The surface that the binder covered on this bacterial HPt domain-containing protein was mostly helical, with nonpolar side chains lying between an acidic stretch and a region bearing several basic residues. The binder was a 79-residue minibinder.

Target sequence: MSEGNELIDMEEILEIMDNDLELINECFQDFMNEYPQMLKNIQNAILSGDAKGLDSHAHKLKGSLRYLAASKTADIASKLEYKGKTGELEGTESILETLSESCEKLKVFMNAYKS

Starting binder: SLEELKEEFIRLLKEFIRIHKSIRNSPNASEEQKELSKRLVFAILDAYGDFIPDDYGEYDEEDGEALIATVEAIIEAVQ

Predicted complex (target, then binder):
Amino acid sequence: MSEGNELIDMEEILEIMDNDLELINECFQDFMNEYPQMLKNIQNAILSGDAKGLDSHAHKLKGSLRYLAASKTADIASKLEYKGKTGELEGTESILETLSESCEKLKVFMNAYKS
Amino acid sequence: SLEELKEEFIRLLKEFIRIHKSIRNSPNASEEQKELSKRLVFAILDAYGDFIPDDYGEYDEEDGEALIATVEAIIEAVQ
């Protein structure tokens, strides 16, 4: 309950989305459907040593998290993006685990928000 | 300033969201037009996520202004 509230700033997302609740719901559904594949793409880039792919895939996830007003989770994705930009892939699996856990908490929040 | 550019981007984003809402609700818009409008909204939302920095030390004002100009061009093109 309290954890979900702190993961998405609902005041901020309403401001970003111009109080368009239908658009917010579309964005929530899109995120819940897509983030598992986005995380898999990040994982594959890490495993294959593909720094450009890590940069690109982490950037995409970060952008989605930013307009969802999920800044804590976006910060985690930003760390992976930076690792991709610099080519420094050490520690990226641990960061990905943290990112994955945070995305799961977002999914729980998004499902509960609709109810 | 960064805050001024951020406020301008949000204003433009809201303007496009209103356009998207109009297309989404239009009985005359084709499904392809509605899908394109949705993809453009998501593209502009992605640009918003890209534009908002996490810390102030890495802000490039020219990049922010270029992004705003791009969104302005998109809005003008769909009107």
């Amino acid at each position: 309950m309290s954890e979900g509230n702190e993961l998405i700033d609902m005041e901020e997302i309403l401001e970003i989305m111009d109080n368009d609740l239908e658009l917010i719901n579309e964005c929530f559904q899109d995120f819940m459907n897509e983030y598992p594949q986005m995380l898999k793409n990040i994982q594959n880039a890490i495993l294959s040593g593909d720094a450009k792919g890590l940069d690109s895939h982490a950037h995409k996830l970060k952008g989605s998290l930013r307009y969802l007003a999920a800044s804590k989770t976006a910060d985690i994705a930003s760390k992976l993006e930076y690792k991709g930009k610099t080519g420094e892939l050490e520690g990226t699996e641990s960061i990905l685990e943290t990112l994955s856990e945070s995305c799961e908490k977002l999914k729980v929040f998004m499902n509960a928000y609709k109810s | 300033s960064l805050e001024e550019l951020k406020e301008e981007f949000i204003r433009l984003l809201k303007e496009f969201i209103r356009i998207h809402k109009s297309i989404r609700n239009s009985p005359n818009a084709s499904e392809e037009q509605k899908e394109l409008s949705k993809r453009l909204v998501f593209a502009i939302l992605d640009a918003y996520g890209d534009f908002i920095p996490d810390d102030y030390g890495e802000y490039d004002e020219e990049d922010g202004e270029a992004l705003i100009a791009t969104v302005e061009a998109i809005i003008e093109a769909v009107q």

All structures and binding effects here came from computation, not measurement. Mutations were always in the binder, and each trial was built on and compared with the best design so far, called the reference.

Introducing Phe42Met in helix 2 gave looser predicted binding. The phenylalanine had rested against target Cys27 and Asp30. Methionine kept Cys27 and reached target Tyr67 but left Asp30, which formed a salt bridge with binder Lys38. The new contacts apparently did not replace the broad face of the ring.

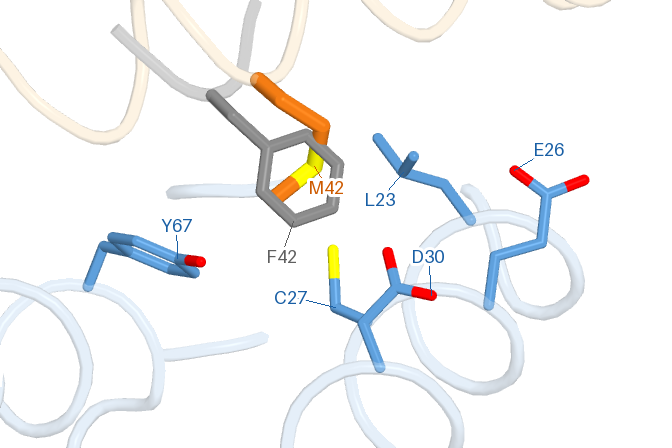
Phe42Met, with the old side chain in gray, the new in orange, and target Leu23, Glu26, Cys27, Asp30 and Tyr67 in blue. These views use one predicted model apiece and draw its polar contacts as dashes; only those that persist from model to model count as bonds in the text.

The Leu45Met variant was predicted to be far less able to bind. This helix 2 leucine had nestled against target Met17 and Tyr67. Methionine kept both and added target Cys27, but binder Phe42 lost target Asp30 and binder Tyr48 lost target Ile16. The longer side chain may have unsettled its neighbors.

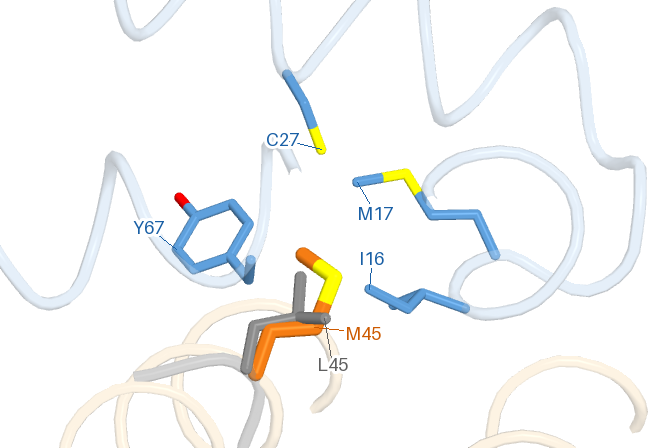
Leu45Met among target Ile16, Met17, Cys27 and Tyr67.

The model suggested that Ile10Val with Val41Ala left affinity about where it was. Ile10, in helix 1, had only grazed target Glu15, while Val41, in helix 2, had leaned on target Leu23. Neither smaller replacement held a lasting contact, so both interactions seemed dispensable. The pair was not carried forward.

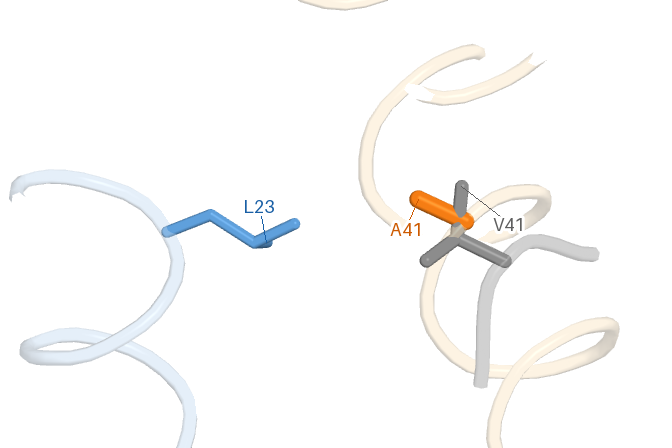
Val41Ala beside target Leu23.

The computed outcome for Arg24Ala, against the reference, was a loss. From helix 1, the arginine had formed salt bridges with target Asp20 and Glu22 and lain along the latter. Alanine, short and uncharged, engaged neither, suggesting that a positive charge reaching this acidic patch was useful.

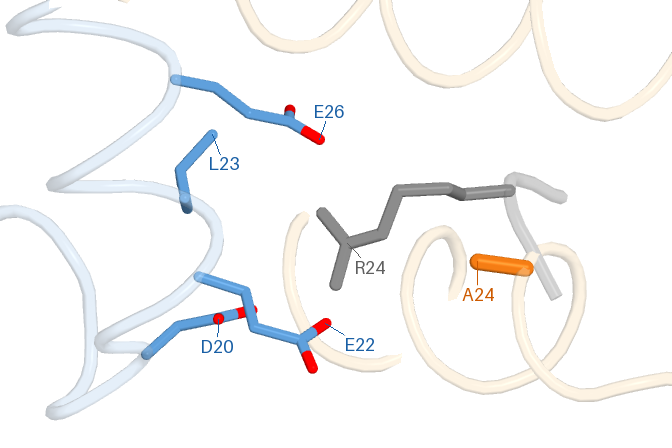
Arg24Ala facing target Asp20, Glu22, Leu23 and Glu26.

When Arg24Ala and Tyr48His were introduced together, predicted binding became far looser. In the reference, Arg24 made its salt bridges and Tyr48, in helix 2, lay against target Ile16 and Tyr67. The variant could not be placed reliably, so its contacts were unknown. Since it fared worse than Arg24Ala alone, the smaller, more polar histidine probably added to the damage.

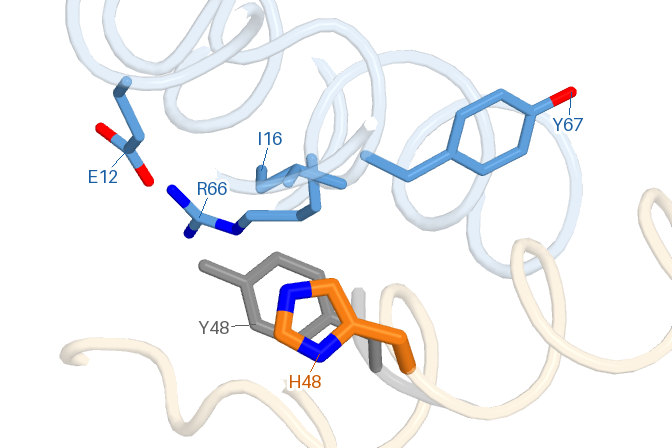
Tyr48His with target Glu12, Ile16, Arg66 and Tyr67.

The variant combining Leu13Ala and Asp46Arg was expected to be less able to bind. In helix 1, alanine gave up the leucine's nonpolar contact with target Ile16. In helix 2, Asp46 had merely brushed target Ser64 and Tyr67, whereas arginine made a hydrogen bond to Ser64. Lost packing may have outweighed that bond, but neither mutation was tried alone.

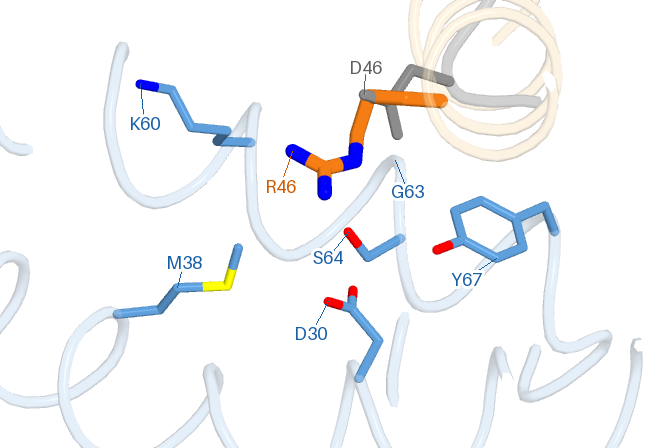
Asp46Arg near target residues including Asp30, Lys60, Ser64 and Tyr67.

For Ile52Leu, the model suggested essentially unchanged affinity. The isoleucine, at the end of helix 2, had skimmed target Arg66. Leucine settled against it, and the binder backbone at Gly49, Leu52 and Pro53 formed hydrogen bonds to the same arginine. The richer contacts did not explain the flat result, and the starting design remained the reference.

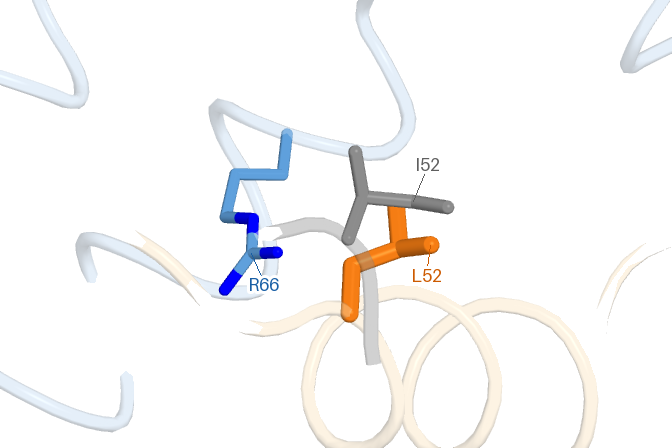
Ile52Leu beside target Arg66.

Relative to the reference, the predicted outcome for Arg24Tyr was a large loss. Tyrosine gave up the salt bridges to target Asp20 and Glu22 and found no stable partner. The binder also shifted, and its Lys14 lost both packing and a salt bridge with target Glu15. That wider disturbance may explain why a bulky ring cost more than alanine had.

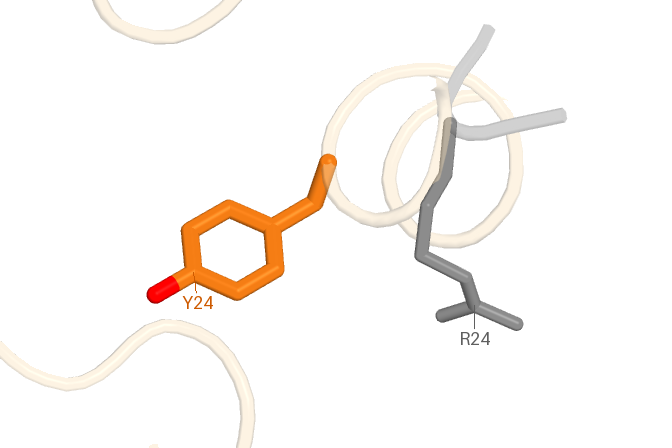
Arg24Tyr, with the old binder laid onto the new pose and no target residue close enough to draw.

Introducing Leu45Val led to much looser modelled binding. Valine still touched target Met17 and Tyr67, but binder Tyr48 came away from target Ile16 and Tyr67. As with methionine, a neighbor suffered, which suggested that leucine's particular shape supported the surrounding packing.

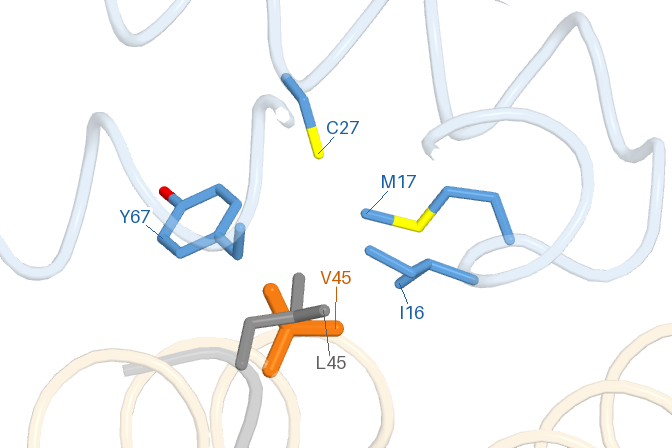
Leu45Val among target Ile16, Met17, Cys27 and Tyr67.

The variant with Lys38Arg and Tyr56Phe was predicted to be better able to bind. Position 38, in helix 2, made only glancing contact with target Glu26 before and after. In the loop beyond that helix, Tyr56 had lacked a consistent partner, whereas phenylalanine met target Tyr82. Binder Leu13 meanwhile lost target Ile16. The aromatic contact was a plausible source of the gain, though the mutations were not separated. Both were carried into the new reference.

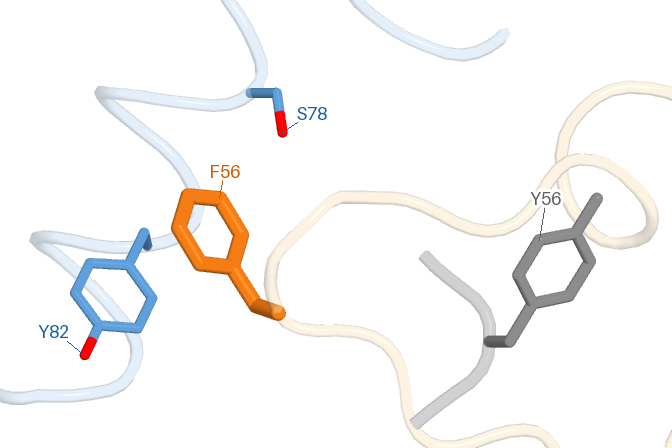
Tyr56Phe near target Ser78 and Tyr82, with the old binder laid onto the new pose.

The model suggested that Ile52Ala left affinity lower than before. In the updated reference, Ile52 lay against target Arg66 and hydrogen-bonded to it through the backbone. Alanine stayed in contact but lost the bond, so a larger side chain may have helped hold the backbone in place.

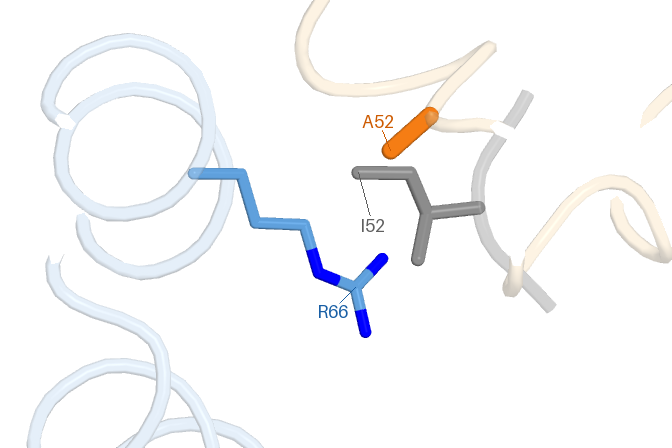
Ile52Ala beside target Arg66.

For Ile17Val with Ile52Leu, the computed outcome was a large loss. In helix 1, valine retained the isoleucine's contacts with target Met17 and Leu23 and added target Asp18. Leu52 still touched target Arg66 but lacked the backbone hydrogen bond. Binder Leu13 and Lys21 gained contacts with target Ile16 and Asp20 respectively, while binder Asp55 came near the like charge of target Asp75. The earlier neutrality of Ile52Leu cast suspicion on the smaller valine, but that result came from a different reference, so the blame remained uncertain.

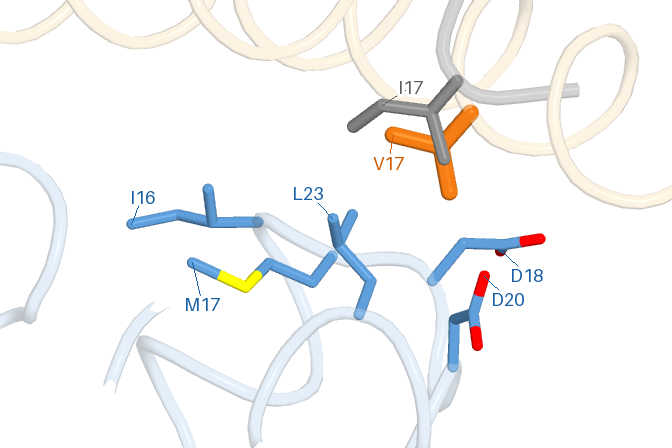
Ile17Val among target Ile16, Met17, Asp18, Asp20 and Leu23.

With Leu45Trp introduced, predicted binding was far looser. Tryptophan kept target Tyr67 but lost Met17, and the binder moved. Binder Lys14 and Ile17 now met target Ile16, and binder His20 met target Leu23, while binder Tyr48 lost Ile16 again. The large ring probably did not fit the space leucine had filled.

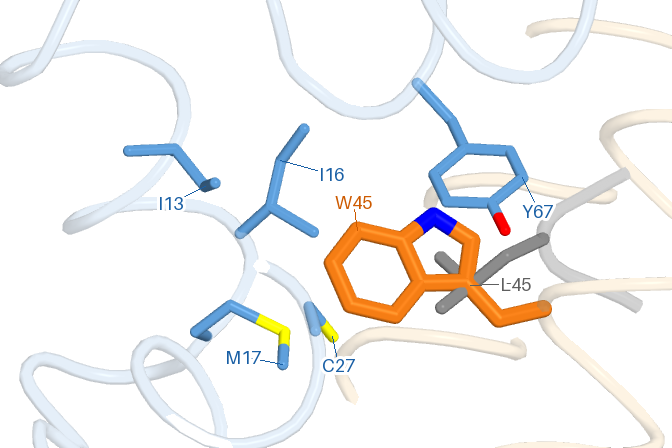
Leu45Trp among target Ile13, Ile16, Met17, Cys27 and Tyr67.

Phe42Trp together with Asp50Met, both in helix 2, was expected to leave the binder less able to bind. Tryptophan covered target Glu26, Cys27 and Asp30, just as phenylalanine did in this reference. Methionine replaced the aspartate's hydrogen bond to target His59 with simple packing, and binder Ile17 gained target Asp18. Losing that bond was a possible cause, although the larger ring could also have contributed.

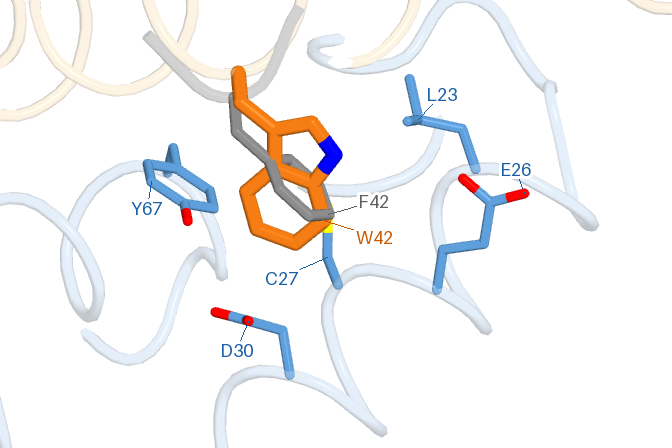
Phe42Trp near target Leu23, Glu26, Cys27, Asp30 and Tyr67.

According to the model, His20Tyr left affinity far lower. The helix 1 histidine had only lightly touched target Leu23 and Glu26, and no dependable binding arrangement emerged for the variant. Tyrosine may have been too large for the gap, but there were no new contacts from which to judge.

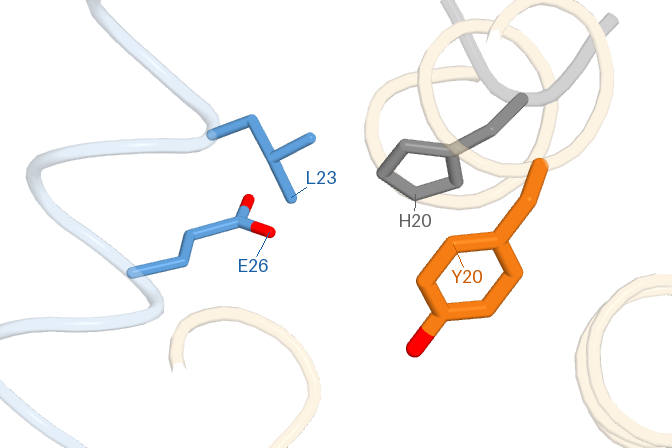
His20Tyr near target Leu23 and Glu26, with the variant laid onto the earlier design's pose.

The predicted outcome for Arg24Asp with Phe56Tyr was a large loss against the reference. Aspartate abandoned the salt bridges to target Asp20 and Glu22, and its negative charge probably suited that patch poorly. The restored tyrosine kept target Tyr82 and added target Lys79. Binder Leu13, Ile17 and Lys21 gained contacts with target Ile16, Asp18 and Asp20 respectively. Earlier results at position 24 pointed toward the charge reversal, without clearing the tyrosine.

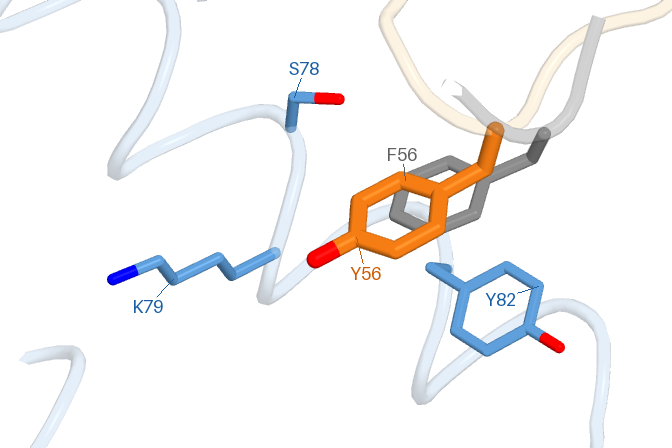
Phe56Tyr beside target Ser78, Lys79 and Tyr82.

Introducing Pro53Phe gave tighter predicted binding. The proline, in the loop after helix 2, had made no lasting contact, whereas phenylalanine lay against target Arg66. Binder Asp55 also settled against target Lys62 and formed salt bridges with it and Arg66. Aromatic rings pair well with arginine, and removing proline's backbone constraint may have helped the loop reach these basic residues. The mutation joined the reference.

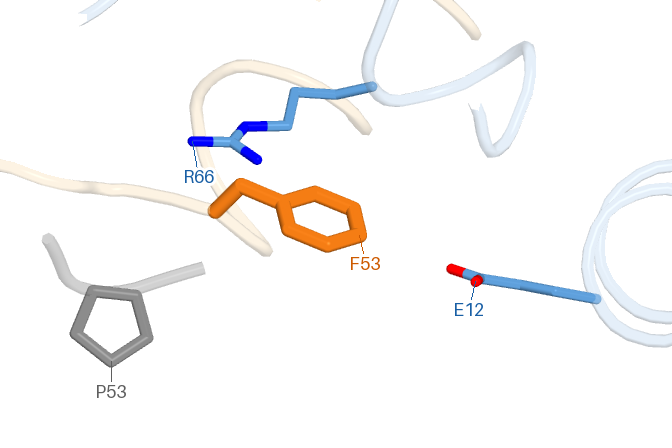
Pro53Phe near target Glu12 and Arg66, with the old binder laid onto the new pose.

The variant with Lys21Ala and Gly49Ala was predicted to be about as able to bind as the reference. Position 21, in helix 1, stayed at the fringe of target Asp20. In helix 2, the methyl group of Ala49 turned faint contact with target Gly63 and Arg66 into packing. The effects were either small or offsetting, and neither mutation was kept.

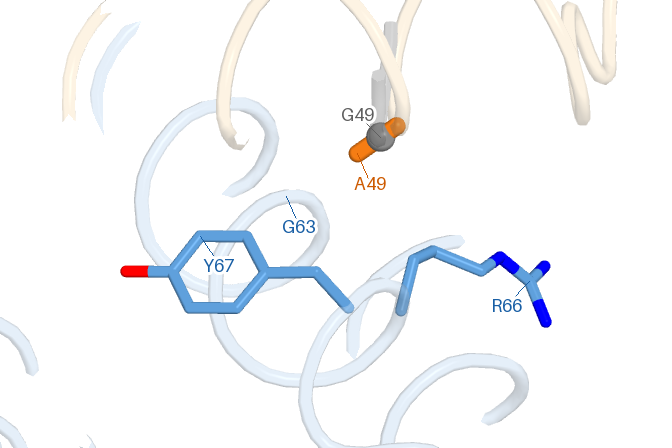
Gly49Ala near target Gly63, Arg66 and Tyr67.

The best design overall carried Lys38Arg, Pro53Phe and Tyr56Phe. It was predicted to bind far better than the starting design, and its interface was modelled with confidence.

Final binder: SLEELKEEFIRLLKEFIRIHKSIRNSPNASEEQKELSRRLVFAILDAYGDFIFDDFGEYDEEDGEALIATVEAIIEAVQ

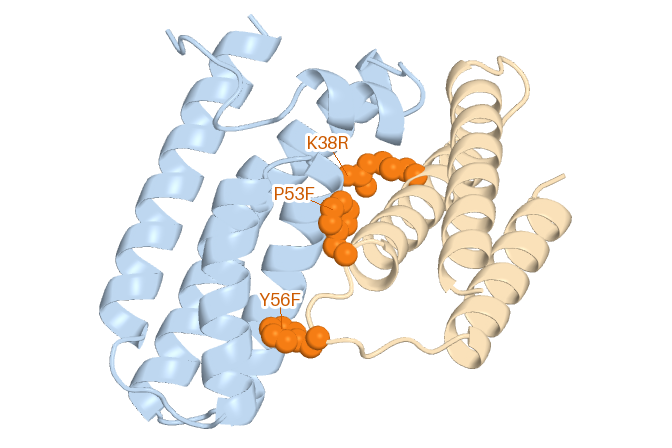
The final complex, with the target in pale blue, the binder in pale orange, and the side chains changed by Lys38Arg, Pro53Phe and Tyr56Phe as orange spheres.

The predictions favored a closely fitted nonpolar center, with binder Ile17, Leu45 and Tyr48 covering target Ile16, Met17, Leu23 and Tyr67, and binder Phe42 over target Cys27. Leucine at 45 far outperformed methionine, valine and tryptophan, and phenylalanine at 42 beat methionine. The case for keeping Ile17 and Tyr48 rested on paired mutations, as did that for the hydrogen bond from binder Asp50 to target His59.

Around that center, they favored complementary charges and an aromatic loop. Binder Arg24, facing target Asp20 and Glu22, did better than every replacement. In the final complex, binder Lys14, Arg18 and Arg38 also paired with target acids, while binder Asp55 and Glu58 met basic residues. The preferred loop set Phe53 against target Arg66 and Phe56 against target Tyr82, preceded by a bulky aliphatic residue at 52. The predictions argued against removing the positive charge at binder position 24, reshaping position 45 or putting tyrosine at 20, and against trusting an added contact without checking what its neighbors had lost.